# Designing a minibinder for a PqqD family protein

The target is a PqqD family protein from Bacillota, possibly one domain of a longer chain.

Target sequence: MIKKKGTFVLRQLMEDFILIPCGKTAETVNQVLTLSETAAFIYERAESAKTAEQLVRLVSREYQVDEEDVREDVEEILETLKTAGILEETEEKA

Starting minibinder, 63 residues: NRRKFSFRKFFKAITLYFNYEELLEFVKFFDKKTRIELIEILKEADSEKGEKIAKKIEKYIKN

Structure prediction before any mutation:
């Protein structure tokens, strides 16, 4: 199961999306990120989708590409977001 | 071409990684509309850090 860590504002700025810590998260997090369009799409839907497999399906539908063509890339994006500390994966299932 | 236009960006989740102070360095490359949008985003974040940066960016707009 995938969860968002902290509270951030995600908004489009030019061709990319900016992710800015807000509220109490801003007291401890000083980092600002820009996300690609696809990474922002994944970030916004990670909790509701709950799994990487569902996110692959959602990306496939949104961008009209085969799941097999994007699976590894979606997983890499998820790993990057987890490493940056804005997503986490738990073993609990909703 | 929709299928191929985002491959590089599609594979790279984080295109820039910086701190709040570095926003001021990037603001120089934004047009006025983009600077105003950034100020609004920072105010929406509702934080002391964001408010300070937003005020600094506002000084650049008043030229």
């Amino acid at each position: 199961m995938i969860k968002k860590k902290g509270t951030f504002v995600l908004r489009q700025l030019m061709e990319d999306f900016i992710l800015i810590p807000c509220g109490k998260t801003a007291e401890t997090v000083n980092q600002v990120l820009t996300l690609s369009e696809t990474a922002a799409f994944i970030y916004e839907r990670a909790e509701s989708a709950k799994t990487a497999e569902q996110l692959v399906r959602l990306v496939s539908r949104e961008y009209q590409v085969d799941e097999e063509d994007v699976r590894e890339d979606v997983e890499e994006i998820l790993e990057t977001l987890k490493t940056a500390g804005i997503l986490e994966e738990t073993e609990e299932k909703a | 071409n929709r299928r191929k236009f985002s491959f590089r960006k599609f594979f790279k989740a984080i295109t820039l990684y910086f701190n709040y102070e570095e926003l001021l360095e990037f603001v120089k490359f934004f047009d006025k509309k983009t600077r105003i949008e950034l100020i609004e985003i920072l105010k929406e974040a509702d934080s002391e850090k964001g408010e300070k940066i937003a005020k600094k960016i506002e000084k650049y707009i008043k030229n």

Every structure and every effect on binding described here is computed from models, and none has been tested in the laboratory.

## The first strand, the third helix and the loops beside them

The first design changes three binder residues: Tyr17Ile in strand 1, Glu37Arg in helix 3 and Ser47Thr in a loop. It ranks better than the start and becomes the incumbent. The starting model has no dependable placement on the target, so there are no old contacts to compare. In the new one, Ile17 sits against the target's Gln31 and Leu33, the side chain of Arg37 hydrogen-bonds to the backbone of Gln12 and lies along Leu13, and Thr47 rests on Cys22 and Ala26. Ile17 probably suits Leu33 because both are hydrophobic, but the three mutations came together and can't be ranked.

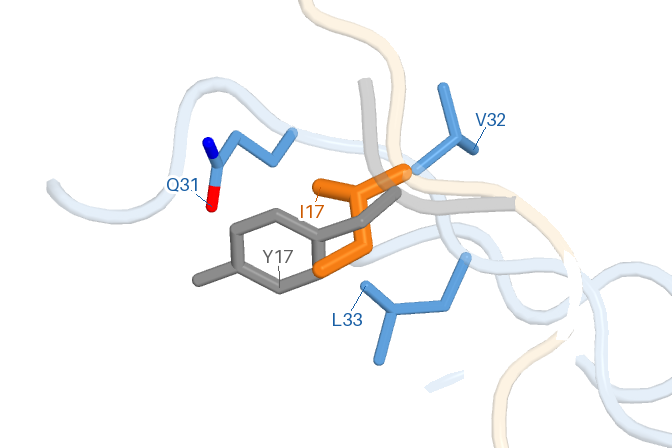
Close-up of Tyr17Ile, with the old side chain in gray, the new one in orange and the target's Gln31, Val32 and Leu33 in blue. Only one of the repeated predictions is pictured each time, with dashes for its possible hydrogen bonds; some don't hold up in repeat predictions, and the text doesn't count them.

The next design combines Arg3Pro, Phe5Leu and Phe30Ser, all in loops, with Ala45Leu in helix 3. Computed binding goes down, and the incumbent stays. In the incumbent, Phe30 leans on the target's Leu13, Ala45 fits against Ile20, Phe5 only grazes Thr38 and Tyr63, and Arg3 has no lasting contact. The new model is too uncertain to show replacements for any of these. Serine is small and polar, so it likely offers Leu13 less than phenylalanine does, though the loss can't be pinned on one mutation.

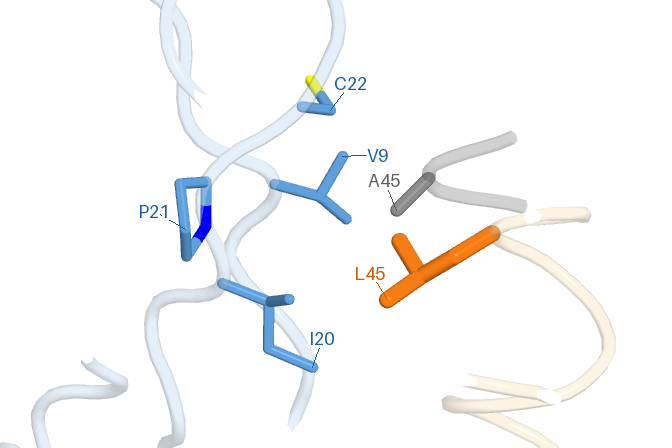
Close-up of Ala45Leu beside the target's Val9, Ile20, Pro21 and Cys22.

Phe30Met then tests that loop position alone. The predicted affinity hardly moves, and the incumbent is kept. Phe30 touches the target's Leu13, while Met30 holds no lasting contact. Since losing the contact costs so little, it probably contributes little in this model.

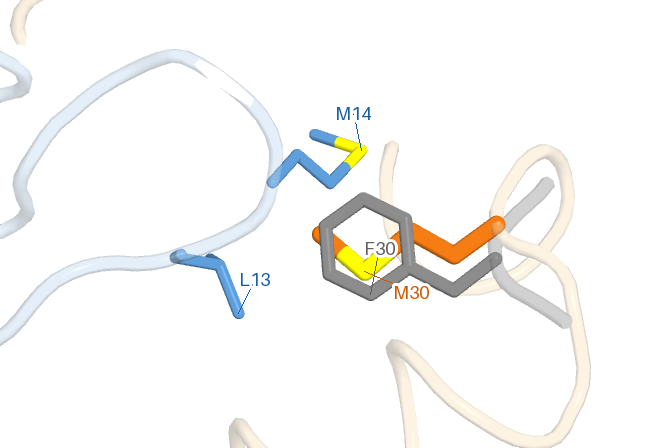
Close-up of Phe30Met, with the target's Leu13 and Met14.

Another design brings together Leu16Tyr in strand 1 and Arg37Gly and Leu42Lys in helix 3. It is predicted to destabilize the complex severely, so the incumbent remains. There, Leu16 pairs backbone to backbone with the target's Thr34, Arg37 holds the backbone of Gln12 and covers Leu13, and Leu42 sits on Ile20. The variant has no reliable placement. Glycine has no side chain with which to replace arginine's contacts, and lysine puts a charge where leucine met a hydrophobic residue; either could hurt, but the design doesn't separate them from Leu16Tyr.

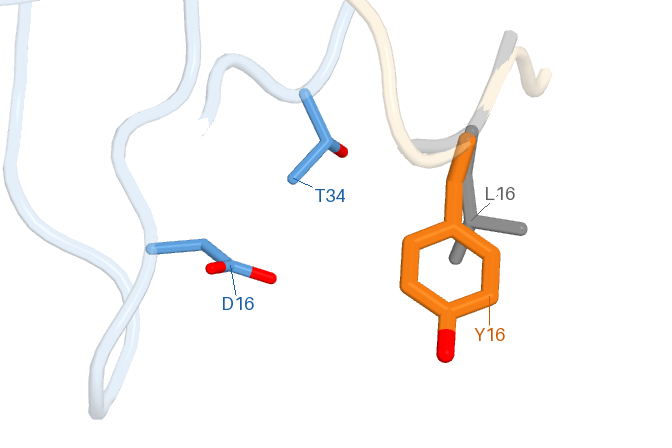
Close-up of Leu16Tyr, with the target's Asp16 and Thr34.

Lys12Gln changes a single loop residue just before strand 1. The modelled interaction is about as strong as before, and the incumbent stands. The backbone of Lys12 hydrogen-bonds to the target's Ser36, whereas Gln12 of the binder merely brushes that residue. The hydrogen bond never relied on the lysine side chain, and its loss seems to matter little here.

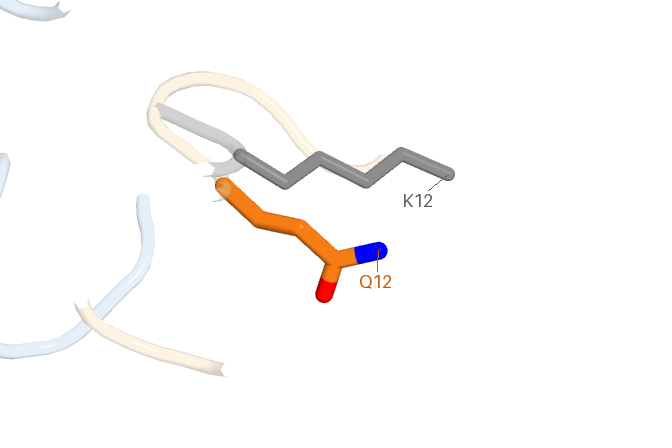
Close-up of Lys12Gln, where no target residue is near enough to be drawn.

## Helix 2 and the strand pairing

Leu23Asp is a single mutation in helix 2. It ranks worse, leaving the incumbent in place. Leu23 makes only light contact with the target's Val32, yet with aspartate the model loses its confident placement. A likely reason is that a negative charge is a poor neighbor for hydrophobic valine.

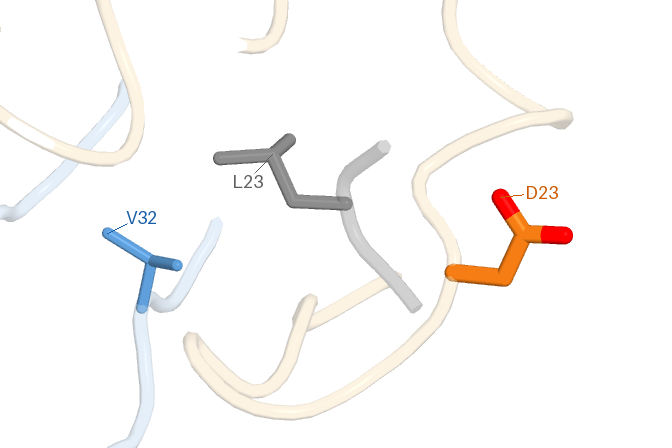
Close-up of Leu23Asp laid onto the earlier design's pose, with the target's Val32.

A further design carries Leu16Ile and Phe18Leu in strand 1, Thr34Asp in helix 3 and Gly50Ser in helix 4. This set is expected to enhance affinity, and it becomes the new incumbent. Ile16 keeps the backbone pairing with the target's Thr34, and Leu18 keeps the one with Val32 while adding side-chain contact to it. The binder's residue 34 touched Leu13 and Met14 as threonine; as aspartate it touches only Met14. Residue 50 has no lasting contact either way, and Ile14 lets go of Leu33. The added hydrophobic contact at Val32 may help, but the gain belongs to the set.

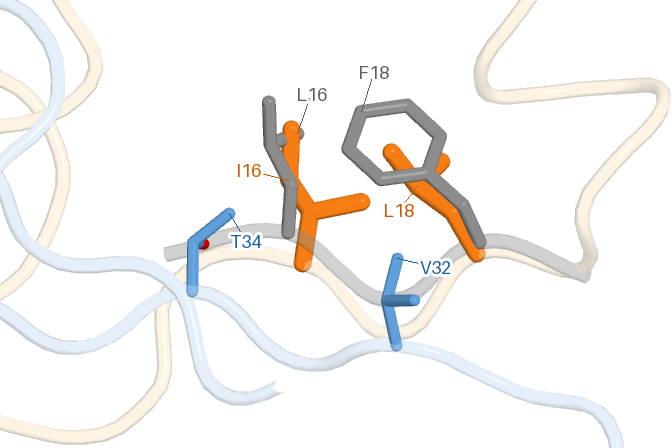
Close-up of Leu16Ile and Phe18Leu, with the target's Val32 and Thr34.

## Where helix 3 meets helix 4

Ala45Asn, at the end of helix 3, is paired with Lys49Arg in helix 4. The computed binding drops sharply, and the incumbent stays. Ala45 nestles against the target's Ile20, while the side chain of Lys49 hydrogen-bonds to the backbone of Ala26 and to Asn30. No trustworthy placement survives the change. Asparagine is larger and more polar than alanine, which probably suits Ile20 less well. Arginine keeps the positive charge at 49, but its own effect can't be isolated.

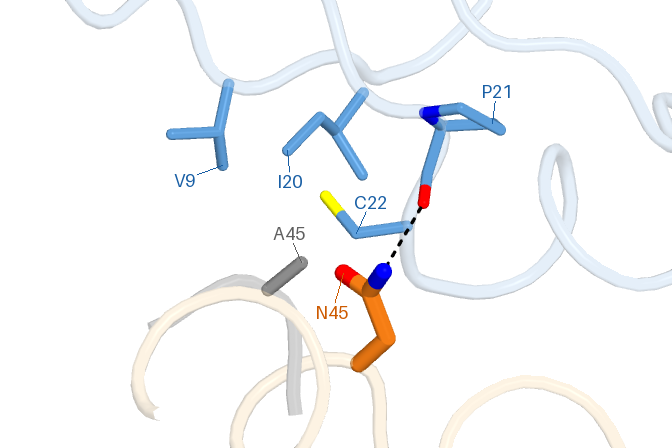
Close-up of Ala45Asn, with the target's Val9, Ile20, Pro21 and Cys22.

The following design has Leu18Gln in strand 1, Arg37Lys and Ile41Lys in helix 3 and Lys49Glu in helix 4. It ranks far worse, and the incumbent is unchanged. In the incumbent, Leu18 covers the target's Val32, Arg37 reaches the backbone of Gln12 and Leu13, Ile41 lies against Arg11, Ile18 and Ile20, and Lys49 bonds to Ala26 and Asn30. The variant gives no dependable pose. Lys41 would set a positive charge beside two isoleucines and an arginine, a plausible source of trouble, though all four mutations share the result.

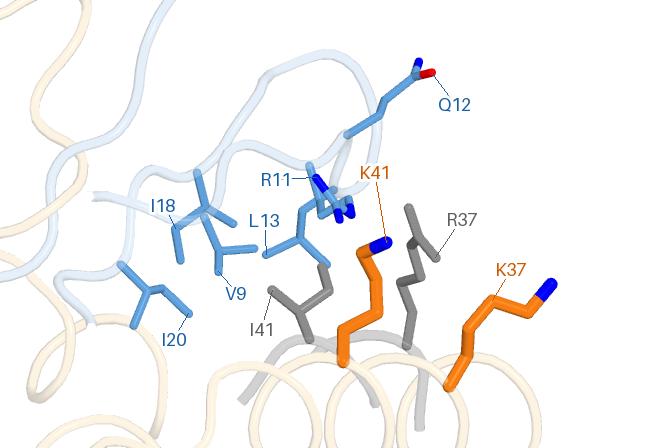
Close-up of Ile41Lys and Arg37Lys laid onto the earlier design's pose, with the target's Val9, Arg11, Gln12, Leu13, Ile18 and Ile20.

Farther along helix 4, Lys56Gln stands alone. It makes essentially no difference to the predicted affinity, so the incumbent is retained. Neither side chain has a lasting contact with the target, which fits a position outside the interface.

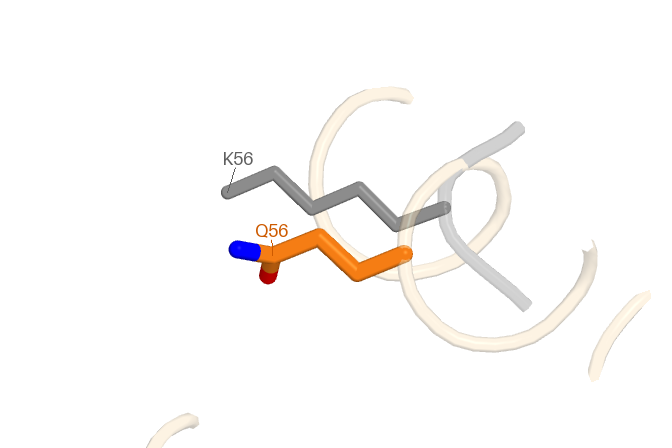
Close-up of Lys56Gln, with no target residue near enough to be drawn.

## The entry to strand 1 and the charges around Glu15

Ile14Gly alters the loop leading into strand 1. The modelled interaction gets stronger, and this design takes over as the incumbent. Ile14 covers the target's Leu35, Thr80 and Leu81; Gly14 gives that up but pairs backbone to backbone with Ser36. Next to it, the binder's Thr15 now meets Leu35 and Thr80, and Arg8 forms a salt bridge with Glu15. The smaller residue may let the strand sit closer, with these new contacts making up for the lost hydrophobic ones.

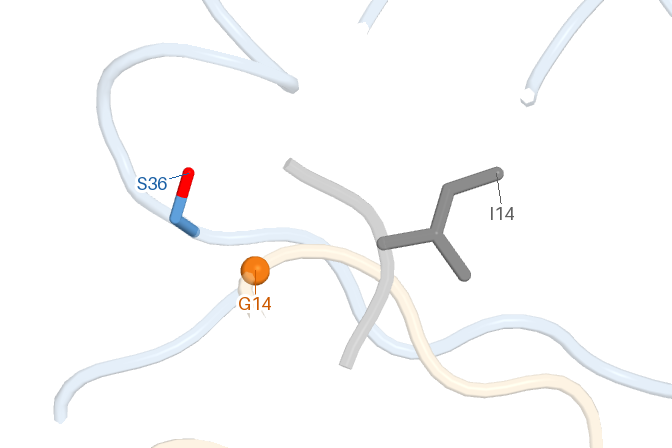
Close-up of Ile14Gly, the old binder laid onto the new pose, with the target's Ser36.

Four mutations come next: Lys4Phe in a loop, Lys9Gly in helix 1, Phe30Met in a loop and Lys49Leu in helix 4. Computed binding falls, and the incumbent holds. Lys9 and Arg8 both lose their salt bridges with the target's Glu15. Leu49 still touches Asn30 but not through hydrogen bonds, and the one to the backbone of Ala26 goes too. Met30 keeps Met14 and loses Leu13, while residue 4 has no lasting contact before or after. Elsewhere, Phe11 gains Val70 and Asp73, Leu18 gains Val32, and Leu23 loses Ile18. Leucine's side chain cannot hydrogen-bond, which may be part of the cost.

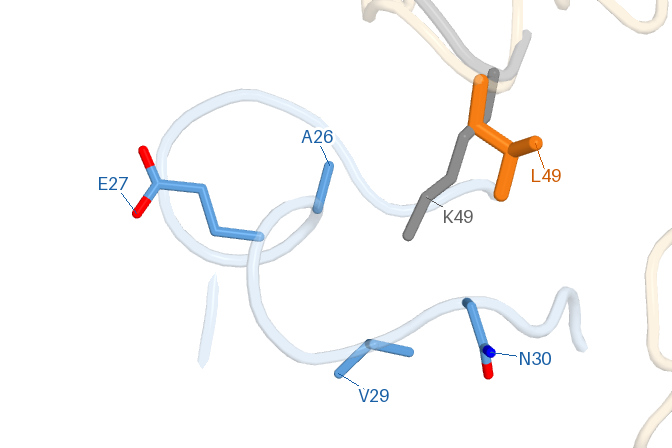
Close-up of Lys49Leu, with the target's Ala26, Glu27, Val29 and Asn30.

Arg2Ile lies near the start of the chain. It ranks level with the incumbent, which is kept. Residue 2 has no lasting contact in either form. Arg8 loses its salt bridge with the target's Glu15, so that bridge is probably not essential.

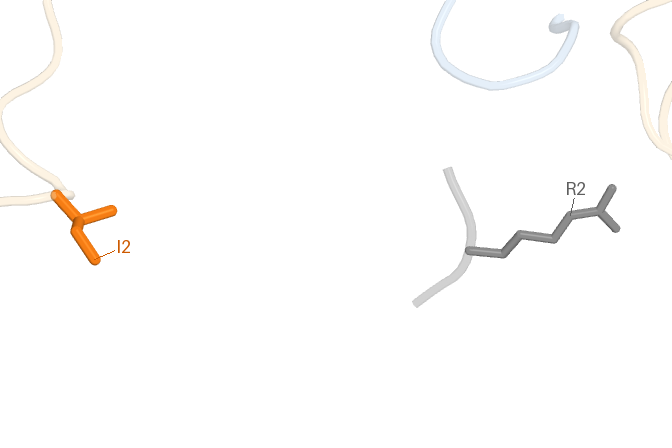
Close-up of Arg2Ile, the old binder laid onto the new pose, with no target residue near enough to be drawn.

## Helix 1 and the turn after strand 1

One design joins Asn19Thr in the loop after strand 1, Glu21Asp in helix 2 and Phe30Met. It is expected to reduce affinity, and the incumbent stays. Residue 19 skims the target's Asn30 and Gln31 in both forms, and residue 21 has no lasting contact in either. Met30 keeps Met14 but drops Leu13, Phe26 gains Met14, and Arg8 again loses Glu15. These modest shifts don't clearly explain the result.

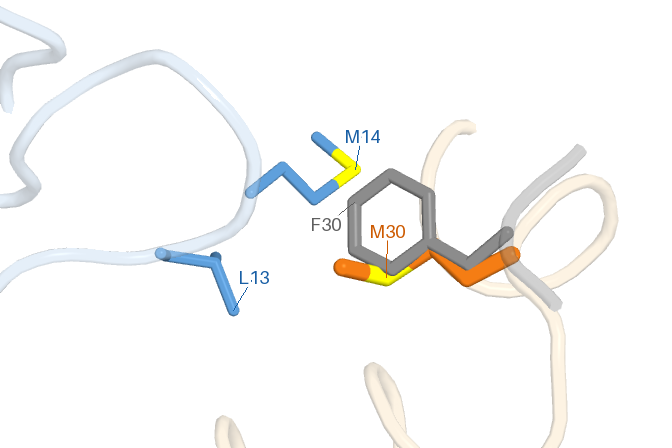
Close-up of Phe30Met in this design, with the target's Leu13 and Met14.

Asn19Thr returns, now with Lys9Ala in helix 1. This pair is predicted to stabilize the complex, and it becomes the incumbent. Thr19 still only skims Asn30 and Gln31. Ala9 gives up the salt bridge with the target's Glu15, and Arg8 loses its own, while Phe7 gains contact with Asp16. On contacts alone this looks like a loss, so the reason for the gain remains open.

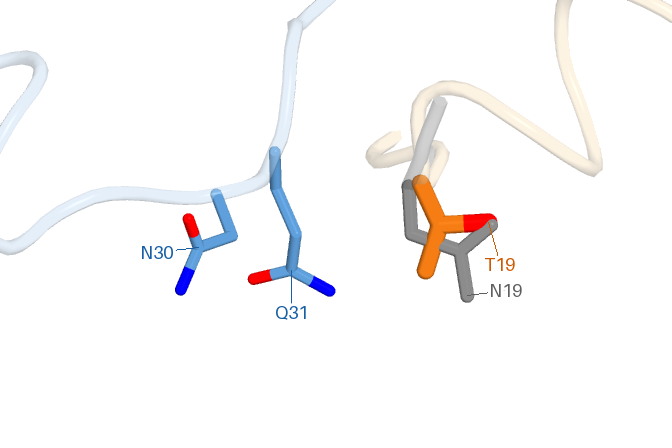
Close-up of Asn19Thr, with the target's Asn30 and Gln31.

Lys4Pro and Lys12Val, both in loops, are combined with Phe26Val in helix 2. The set ranks worse, and the incumbent is not replaced. None of the three positions has a lasting contact before or after. The nearby change is in the strand: Gly14 loses its backbone pairing with the target's Ser36, while the backbone of Ile16 gains a hydrogen bond to Thr34. The lost pairing may contribute, but the contacts don't show which mutation causes it.

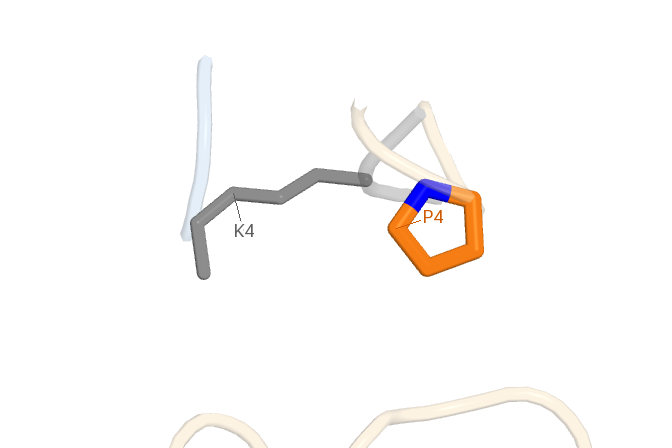
Close-up of Lys4Pro, with no target residue near enough to be drawn.

## The overall best design

The best design overall is the one with Lys9Ala and Asn19Thr added to the earlier gains. It is predicted to bind far better than the start, with a confident modelled interface.

Final sequence: NRRKFSFRAFFKAGTIILTYEELLEFVKFFDKKDRIRLIEILKEADTEKSEKIAKKIEKYIKN

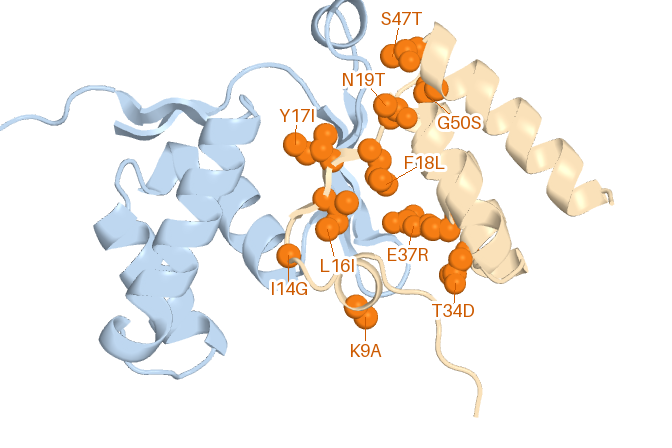
The whole final complex, with the target in pale blue, the binder in pale orange and the side chains that differ from the start as orange spheres.

## What this target wants from a binder

The predictions favor a strand that pairs with the target's own edge from Val32 to Ser36. Binder residues 14, 16 and 18 supply the backbone pairing. Glycine works better than isoleucine at 14, and residues 16 to 18 do well as Ile, Ile and Leu, though those choices were tested only in groups.

Helix 3 needs a hydrophobic face: Leu38, Ile41, Leu42 and the small Ala45 cover the target's Leu13, Ile18 and Ile20. Around it, Arg37 reaches the backbone of Gln12, Glu44 forms a salt bridge with Arg11, and Lys49 bonds to Ala26 and Asn30. Every design that replaced Arg37 or Lys49 after they were in place ranked worse, always alongside other mutations.

What to avoid is charge against the hydrophobic patches. Leu23Asp shows this by itself; Leu42Lys and Ile41Lys point the same way within groups. Salt bridges to Glu15 look optional, since one design loses them and still improves. Position 30 accepts methionine when changed alone, and positions 2 and 56 tolerate the single changes tried, leaving them freer for other needs.